The surface this nanobody covers is largely helical, with a run of acidic side chains beside a hydrophobic patch and basic loops nearby. It belongs to a DUF309 domain-containing protein from Jeotgalibacillus. Nothing here is measured: structures and outcomes alike are computed.

Target sequence: MAVVHYPDAYVQFLVHFHGDRDYFECHEILEEYWKEHTDREKNSVWVGLIQLAVALYHHRRRNNKGAATMIRQSKQKITSFSPECEELALDSKDLIKLISEIEGAILTGSPYQSVVLPLTDSALIKVCKNECRRSGYTWGNDSNLSDPELIDRHKLRDRSEVISMRNQALLNRSKLNGGPERHE

Starting nanobody, numbered sequentially along its chain: QVQLVESGGGVVQAGGSLRLSCAASGSSSSLPLMAWYRQAPGNVRRLVAAIRRSGRRKNYEDSVRGRFTISRDNAENTVSLQMNSLKPEDTAIYYCNVGSFDMDTGEFYDSWGQGTQVTVSS

This is the structural model for those sequences.
Amino acid sequence: MAVVHYPDAYVQFLVHFHGDRDYFECHEILEEYWKEHTDREKNSVWVGLIQLAVALYHHRRRNNKGAATMIRQSKQKITSFSPECEELALDSKDLIKLISEIEGAILTGSPYQSVVLPLTDSALIKVCKNECRRSGYTWGNDSNLSDPELIDRHKLRDRSEVISMRNQALLNRSKLNGGPERHE
Amino acid sequence: QVQLVESGGGVVQAGGSLRLSCAASGSSSSLPLMAWYRQAPGNVRRLVAAIRRSGRRKNYEDSVRGRFTISRDNAENTVSLQMNSLKPEDTAIYYCNVGSFDMDTGEFYDSWGQGTQVTVSS
Repeated sequence: MAVVHYPDAYVQFLVHFHGDRDYFECHEILEEYWKEHTDREKNSVWVGLIQLAVALYHHRRRNNKGAATMIRQSKQKITSFSPECEELALDSKDLIKLISEIEGAILTGSPYQSVVLPLTDSALIKVCKNECRRSGYTWGNDSNLSDPELIDRHKLRDRSEVISMRNQALLNRSKLNGGPERHE
Repeated sequence: QVQLVESGGGVVQAGGSLRLSCAASGSSSSLPLMAWYRQAPGNVRRLVAAIRRSGRRKNYEDSVRGRFTISRDNAENTVSLQMNSLKPEDTAIYYCNVGSFDMDTGEFYDSWGQGTQVTVSS
């Protein structure tokens, strides 16, 4: 199938952005791509898209301070890299308008709303919609606000941290009784 | 600031195995993206394998797929690379890397270990 000139990471970003609204996954996908393909250049369209996803993640969680910082930085990047947005089939003027609307909602304390990015390539949209269907998503669905794996993913790593704190307590008891040494 | 310490490198015969380990300190939170890179003499540093925080999504360079396995332990903030069926072309300095974007602070960072030498003799 011919997604003829878009990176697979970009297609997967779009699928998660519009399909399951997993903005945490969106940022991880693009960060991995950015690290491998862009010499880690922070001034790039990829960073702008990462910041957009992170802003929406925080707005949905009602972290308006974090969301405000991220959306402002995203706006600056998207504005500065408008030609690169167009190469990714994003209407840069409509995207900047959309980002400004998101920024306004964050600053006024308005609730999160799911958005659709202004894509201009119907073949790309078709590929992304097909991938959504294969994954059990519907393109453009609202966020599932009752799914803690989606809304609070970084807090769910707290279960891992609780297990780690328990294990550390057991290790500390072992040290009092001559337990094994491990890395610091 | 996150500090990364690699271990497990060494000299091994072709066809052998090594397990690299990287421990992250200076953070009590699980880290977002953890990765192994390698740099052969005269070449640029290249991605070998990466693993996301959930552990479900793994990415491998084509030349190591099926031979190397990346894994992580979020409770210990460690990432490991099991390297089987080693070839002389796997000879390189292997570097541990941890994610460059912090979702909570919005800051970019880039943390690297000092590197561990892997030498595969024929």

Each candidate mutates the baseline, the best design so far, and is compared with it.

Would R53S make the binder better?

Prediction: Probably, yes. In CDR2, Arg53 rests against target Phe24 but lies near the like charge of target Arg157. Serine removes that likely repulsion and, in a shifted pose, hydrogen-bonds to target Glu28 through side chain and backbone. R53S enters the baseline.

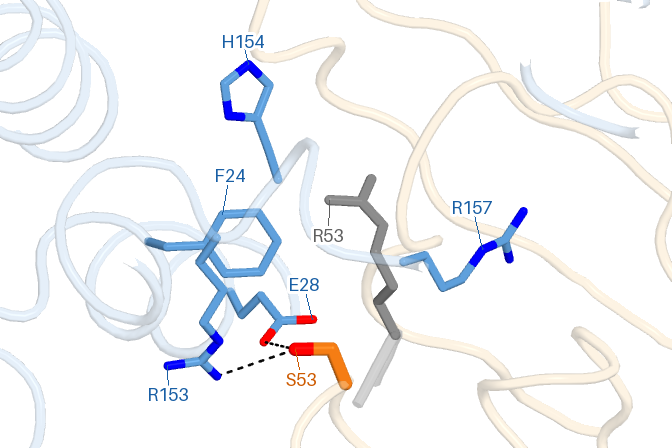
R53S, with the old side chain gray, the new one orange, and target residues including Phe24, Glu28 and Arg157 blue. These views use one predicted model apiece and draw its polar contacts as dashes; the description keeps to bonds found in a majority of the models.

Does S30D with S53R sacrifice binding strength?

Prediction: Yes, strength is sacrificed, and no reliable pose emerges. In the baseline, Ser30 in CDR1 shares a backbone hydrogen bond with target His154, and Ser53 bonds to target Glu28. Restoring arginine plausibly undoes the earlier gain, though the aspartate may contribute.

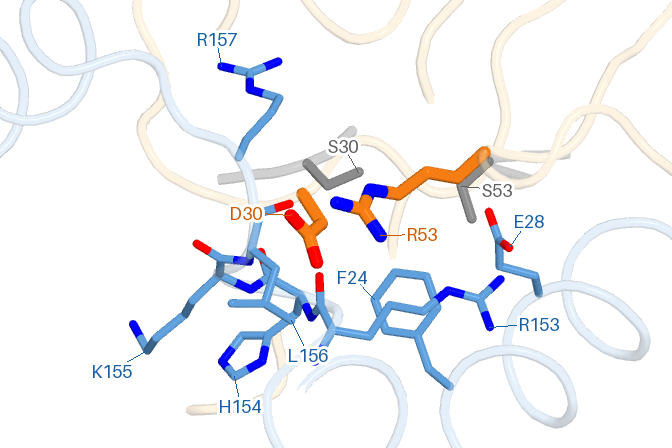
S30D and S53R overlaid on the baseline pose, near target Glu28, His154 and Arg157.

Does S27D cost us anything in binding?

Prediction: No cost; binding holds. Ser27 in CDR1 only grazes target Arg157, and aspartate finds no lasting partner, which suggests a peripheral position. The baseline stays.

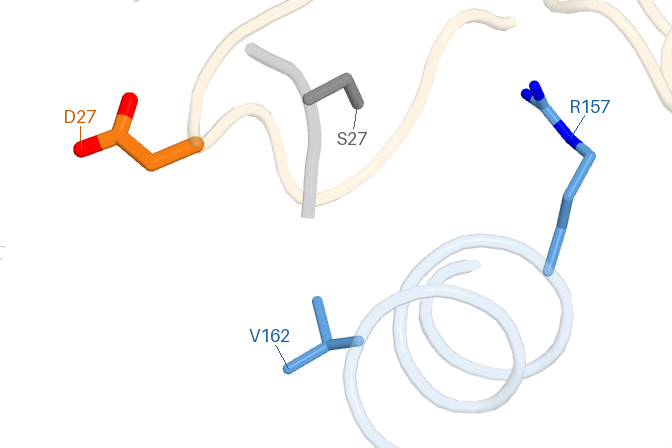
S27D with target Arg157 and Val162.

What effect do S54E and M103Y have on affinity?

Prediction: Affinity increases. In CDR3, Tyr103 keeps methionine's packing against target Phe24, His27, Val54 and Tyr57, adding packing on His58 and a hydrogen bond to His27. A ring with a hydroxyl seems suited to this partly polar pocket. In CDR2, Glu54 gains a salt bridge to target Arg153, although it approaches the like charge of target Glu25. The pose shifts, and neither mutation can be credited alone. Both are kept.

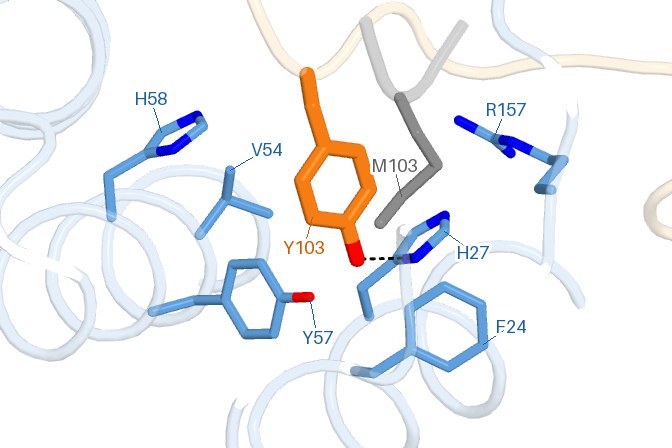
M103Y, with the old binder overlaid on the new pose, among target Phe24, His27, Val54, Tyr57 and His58.

Is L31I harmful or helpful to the complex?

Prediction: Harmful. Leu31 in CDR1 lies against target Glu161, whereas isoleucine holds no steady contact and the pose moves. Branching closer to the backbone may fit poorly here. Leucine stays.

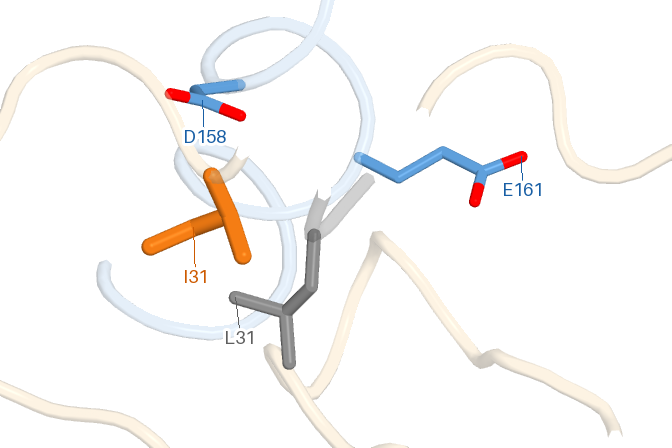
L31I with target Asp158 and Glu161.

Would F101Y with D110Y make the binder better?

Prediction: Probably not; it looks far worse, with no dependable pose. In CDR3, Phe101 nestles among target His27, Ile50, Val54 and Met70, while Asp110 forms a salt bridge with target Arg40. The pair may push a hydroxyl into a greasy pocket while giving up a charge match.

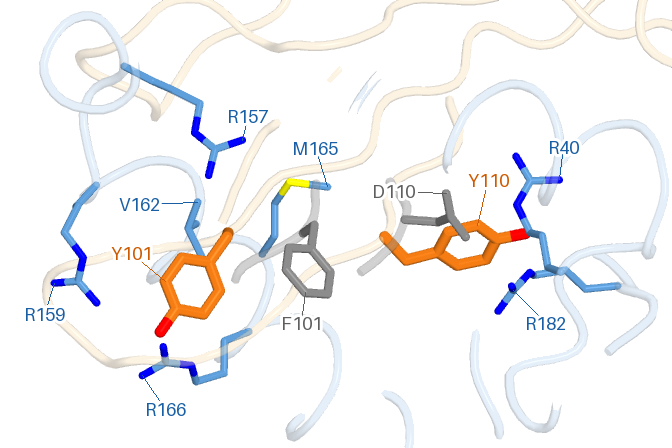
F101Y and D110Y overlaid on the baseline pose, with target Arg40, Met165 and Arg166.

Does A50N with G99W sacrifice binding strength?

Prediction: Yes, a great deal, and the binder cannot be placed reliably. Ala50 in CDR2 brushes target Glu32, and Gly99 in CDR3 brushes target Glu31, Lys35 and Met165. There may be too little room for larger residues, especially tryptophan.

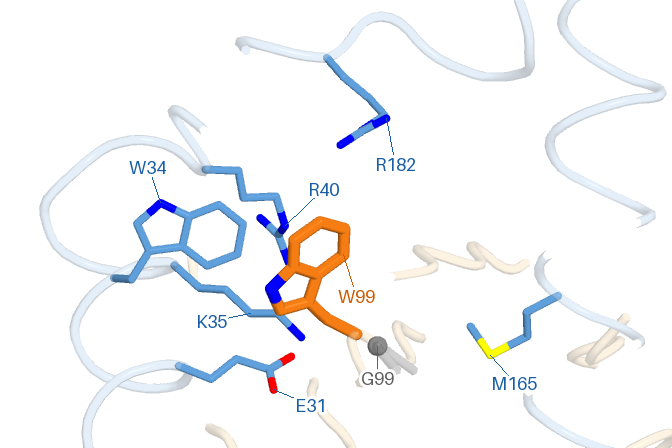
G99W overlaid on the baseline pose, near target Glu31, Trp34, Lys35 and Met165.

Does G26N with N59Y cost us anything in binding?

Prediction: Yes, some binding is lost. Position 26 in CDR1 has no steady contact either way, but in CDR2 tyrosine forfeits Asn59's hydrogen bond to target Glu36. The salt bridge from binder Glu54 to target Arg153 also disappears. These polar losses may explain the decline.

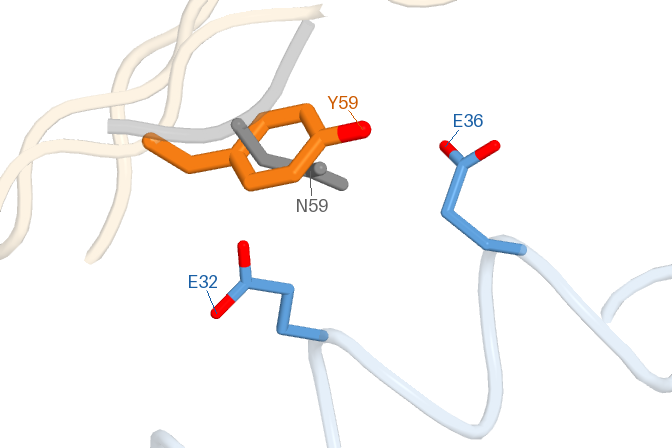
N59Y with target Glu32 and Glu36.

How does D104Y affect affinity?

Prediction: There is no discernible effect. This CDR3 position trades a salt bridge with target Arg159 for packing against target His58, apparently an even exchange. The baseline keeps Asp104.

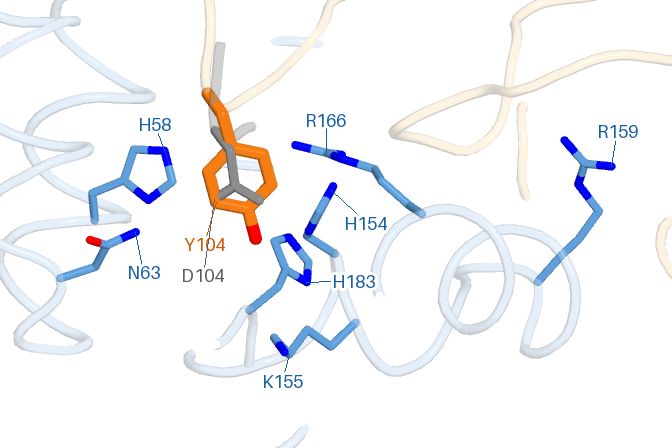
D104Y with target residues including His58 and Arg159.

Is F101P with Y109W harmful or helpful?

Prediction: Very harmful, leaving no trustworthy pose. Proline probably cannot fill the hydrophobic pocket that binder Phe101 occupies, and it constrains the CDR3 backbone. Binder Tyr109 lies along target Met165, Arg166 and Ala169 and hydrogen-bonds to Arg166, an arrangement tryptophan may disturb. Either mutation could be responsible.

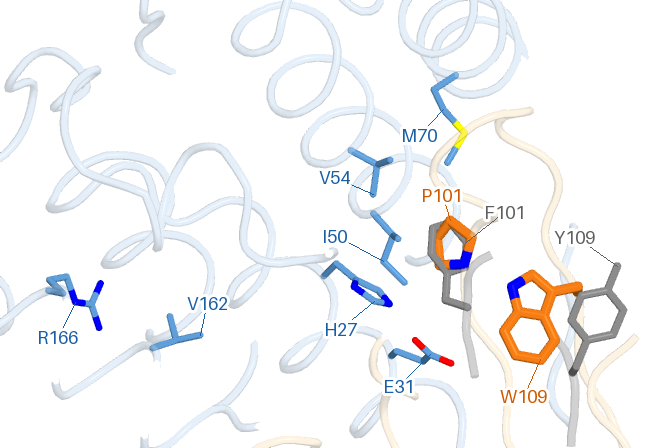
F101P and Y109W with target Ile50, Val54, Met70 and Arg166.

Would G99E with T105Q improve the binder?

Prediction: Probably not; it looks much worse, and its placement is uncertain. Glutamate at binder position 99 would bring bulk and negative charge near target Glu31. Glutamine might also disturb the backbone hydrogen bond from CDR3 Thr105 to target Gln73.

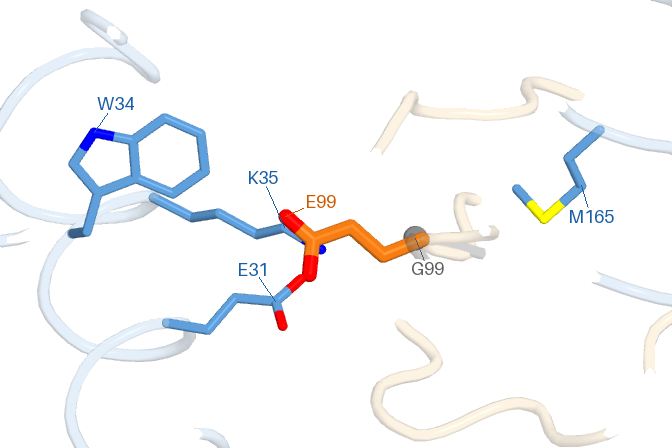
G99E overlaid on the baseline pose, near target Glu31, Trp34, Lys35 and Met165.

Does S28T with E54W sacrifice binding strength?

Prediction: No, strength improves. As the pose shifts, binder Trp54 replaces glutamate's salt bridge with packing against target Phe24, Arg153 and Arg157. A broad ring can lie along arginine side chains, and it avoids repulsion from target Glu25. Thr28 in CDR1 has no lasting contact, so tryptophan is the likelier cause, though it is not tested alone. Both join the baseline.

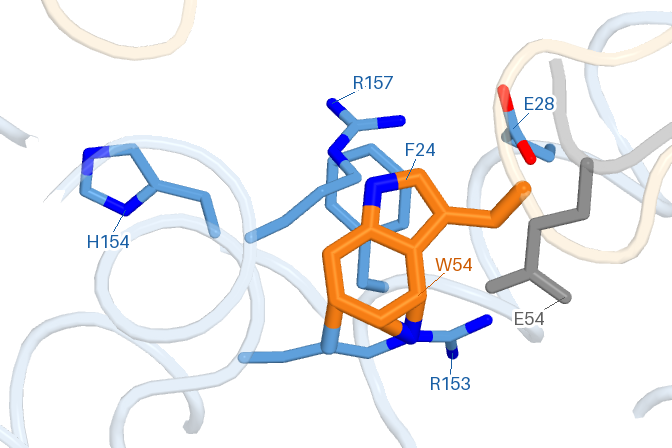
E54W with target Phe24, Arg153 and Arg157.

Does N59H with G106E cost us any binding?

Prediction: Yes, much is lost, and no convincing pose remains. Binder Asn59 now only skims target Glu32. Gly106 in CDR3 lies close to target Gln51, Met70 and Gln73, where a charged side chain might crowd the interface or strain the loop.

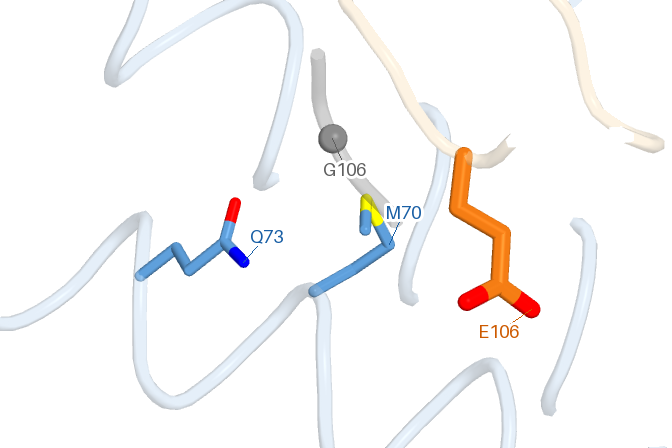
G106E overlaid on the baseline pose, near target Met70 and Gln73.

What do N59E and F108L do to affinity?

Prediction: Affinity decreases sharply. Phe108 in CDR3 packs against target Glu31, Trp34, Val47 and Ile50. In a shifted pose, the smaller leucine loses the last two, though its backbone bonds to target Lys42. Binder Glu59 finds no partner near an acidic stretch of target. Poorer packing and repulsion may both matter.

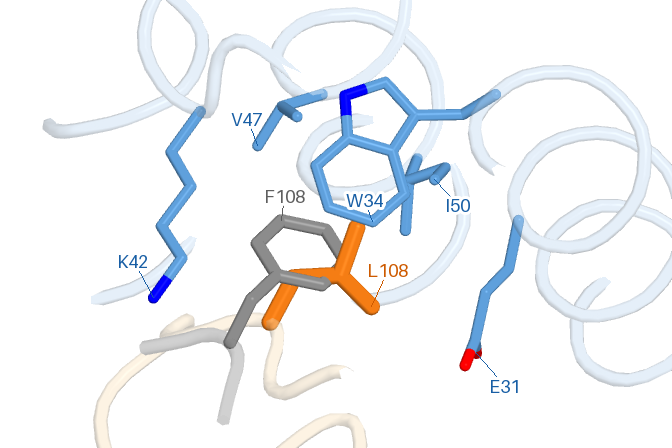
F108L with target Glu31, Trp34, Lys42, Val47 and Ile50.

Is S100G harmful or helpful to the complex?

Prediction: Very harmful. Serine and glycine at this CDR3 position both make only glancing contact with target Glu31, so local contacts explain little. The pose shifts, with contacts gained and lost elsewhere, perhaps because glycine loosens the loop.

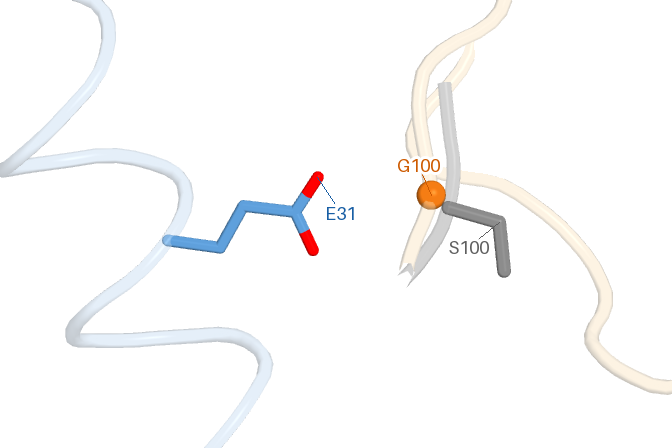
S100G, with the old binder overlaid on the new pose, beside target Glu31.

Would R52S with E107M make the binder better?

Prediction: Probably, yes. Arg52 in CDR2 forms salt bridges with target Glu25 and Glu32, whereas serine merely grazes target Glu28. The pose shifts, however, and binder Arg57 takes over the bridge to target Glu25 and the packing on target Ile29, which may compensate. Met107 in CDR3 has no steady contact. Their separate effects are unknown, and both are kept.

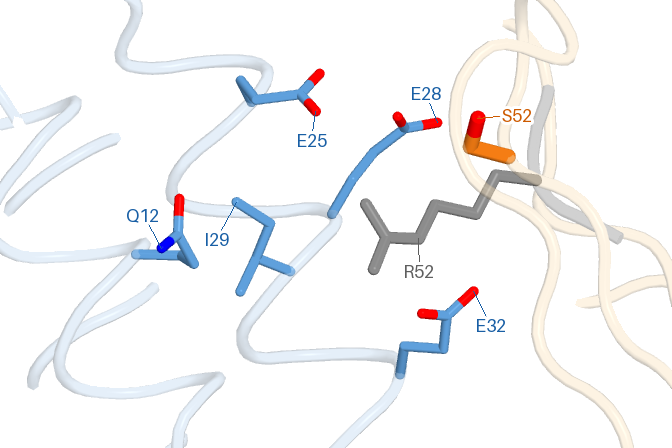
R52S with target Glu25, Glu28, Ile29 and Glu32.

Does S100G sacrifice binding strength on this baseline?

Prediction: No, strength is preserved. This time the pose holds, and the glycine backbone hydrogen-bonds to target Glu31. The same mutation can thus fare differently once other residues change. With nothing gained, the baseline keeps Ser100.

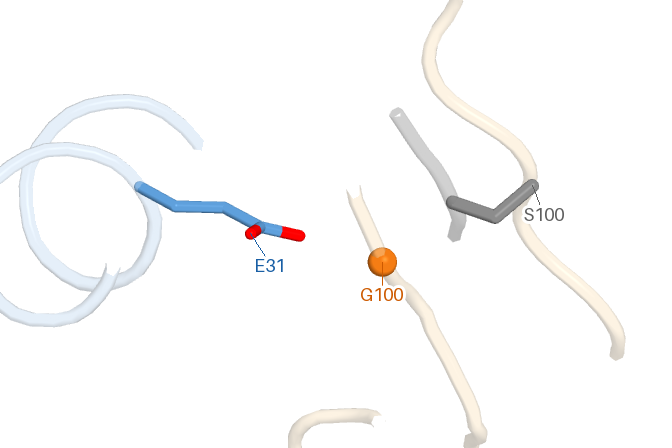
S100G beside target Glu31.

Does L31I with W54E cost us anything in binding?

Prediction: Yes, a great deal is lost. Binder Ile31 drops leucine's contact with target Arg157. Binder Trp54 by now packs against target Glu149, Arg153 and Leu156 and hydrogen-bonds to the Leu156 backbone. Glutamate instead forms salt bridges with target Arg153 and Arg157 in a shifted pose, which apparently cannot offset the combined losses. Both mutations are discarded.

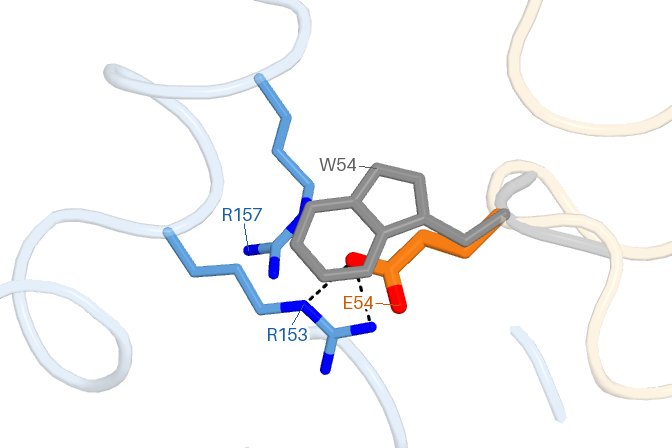
W54E, with the old binder overlaid on the new pose, near target Arg153 and Arg157.

The best design carries S28T, R52S, R53S, S54W, M103Y and E107M. It is predicted to be far better than the start, with a confidently modelled interface.

Final sequence: QVQLVESGGGVVQAGGSLRLSCAASGSTSSLPLMAWYRQAPGNVRRLVAAISSWGRRKNYEDSVRGRFTISRDNAENTVSLQMNSLKPEDTAIYYCNVGSFDYDTGMFYDSWGQGTQVTVSS

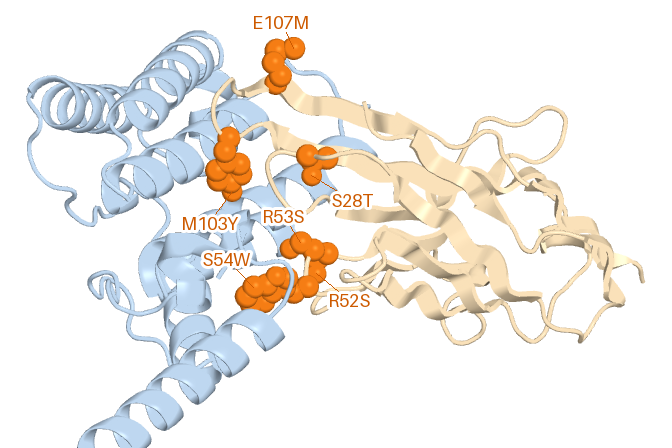
The final complex, with the target pale blue, the binder pale orange and side chains that differ from the start as orange spheres.

Against this target, the predictions favor an aromatic core in CDR3: Phe101 against target Ile50, Val54 and Met70, Tyr103 beside target His27 and His58, and Phe108 against target Trp34 and Val47. In CDR2 they favor a small hydrogen-bonding Ser53 facing target Glu28, a broad Trp54 along target Arg153, and an arginine, here Arg57, paired with target Glu25 and Glu32. Binder Leu31 against target Arg157 and binder Asp110 against target Arg40 support the edges.

The predictions disfavor isoleucine at binder position 31 and arginine at 53, and glycine at 100 is a risk that depends on context. They also argue against enlarging binder Gly99 or Gly106 and against replacing Phe101 or Phe108, although those warnings rest on paired mutations.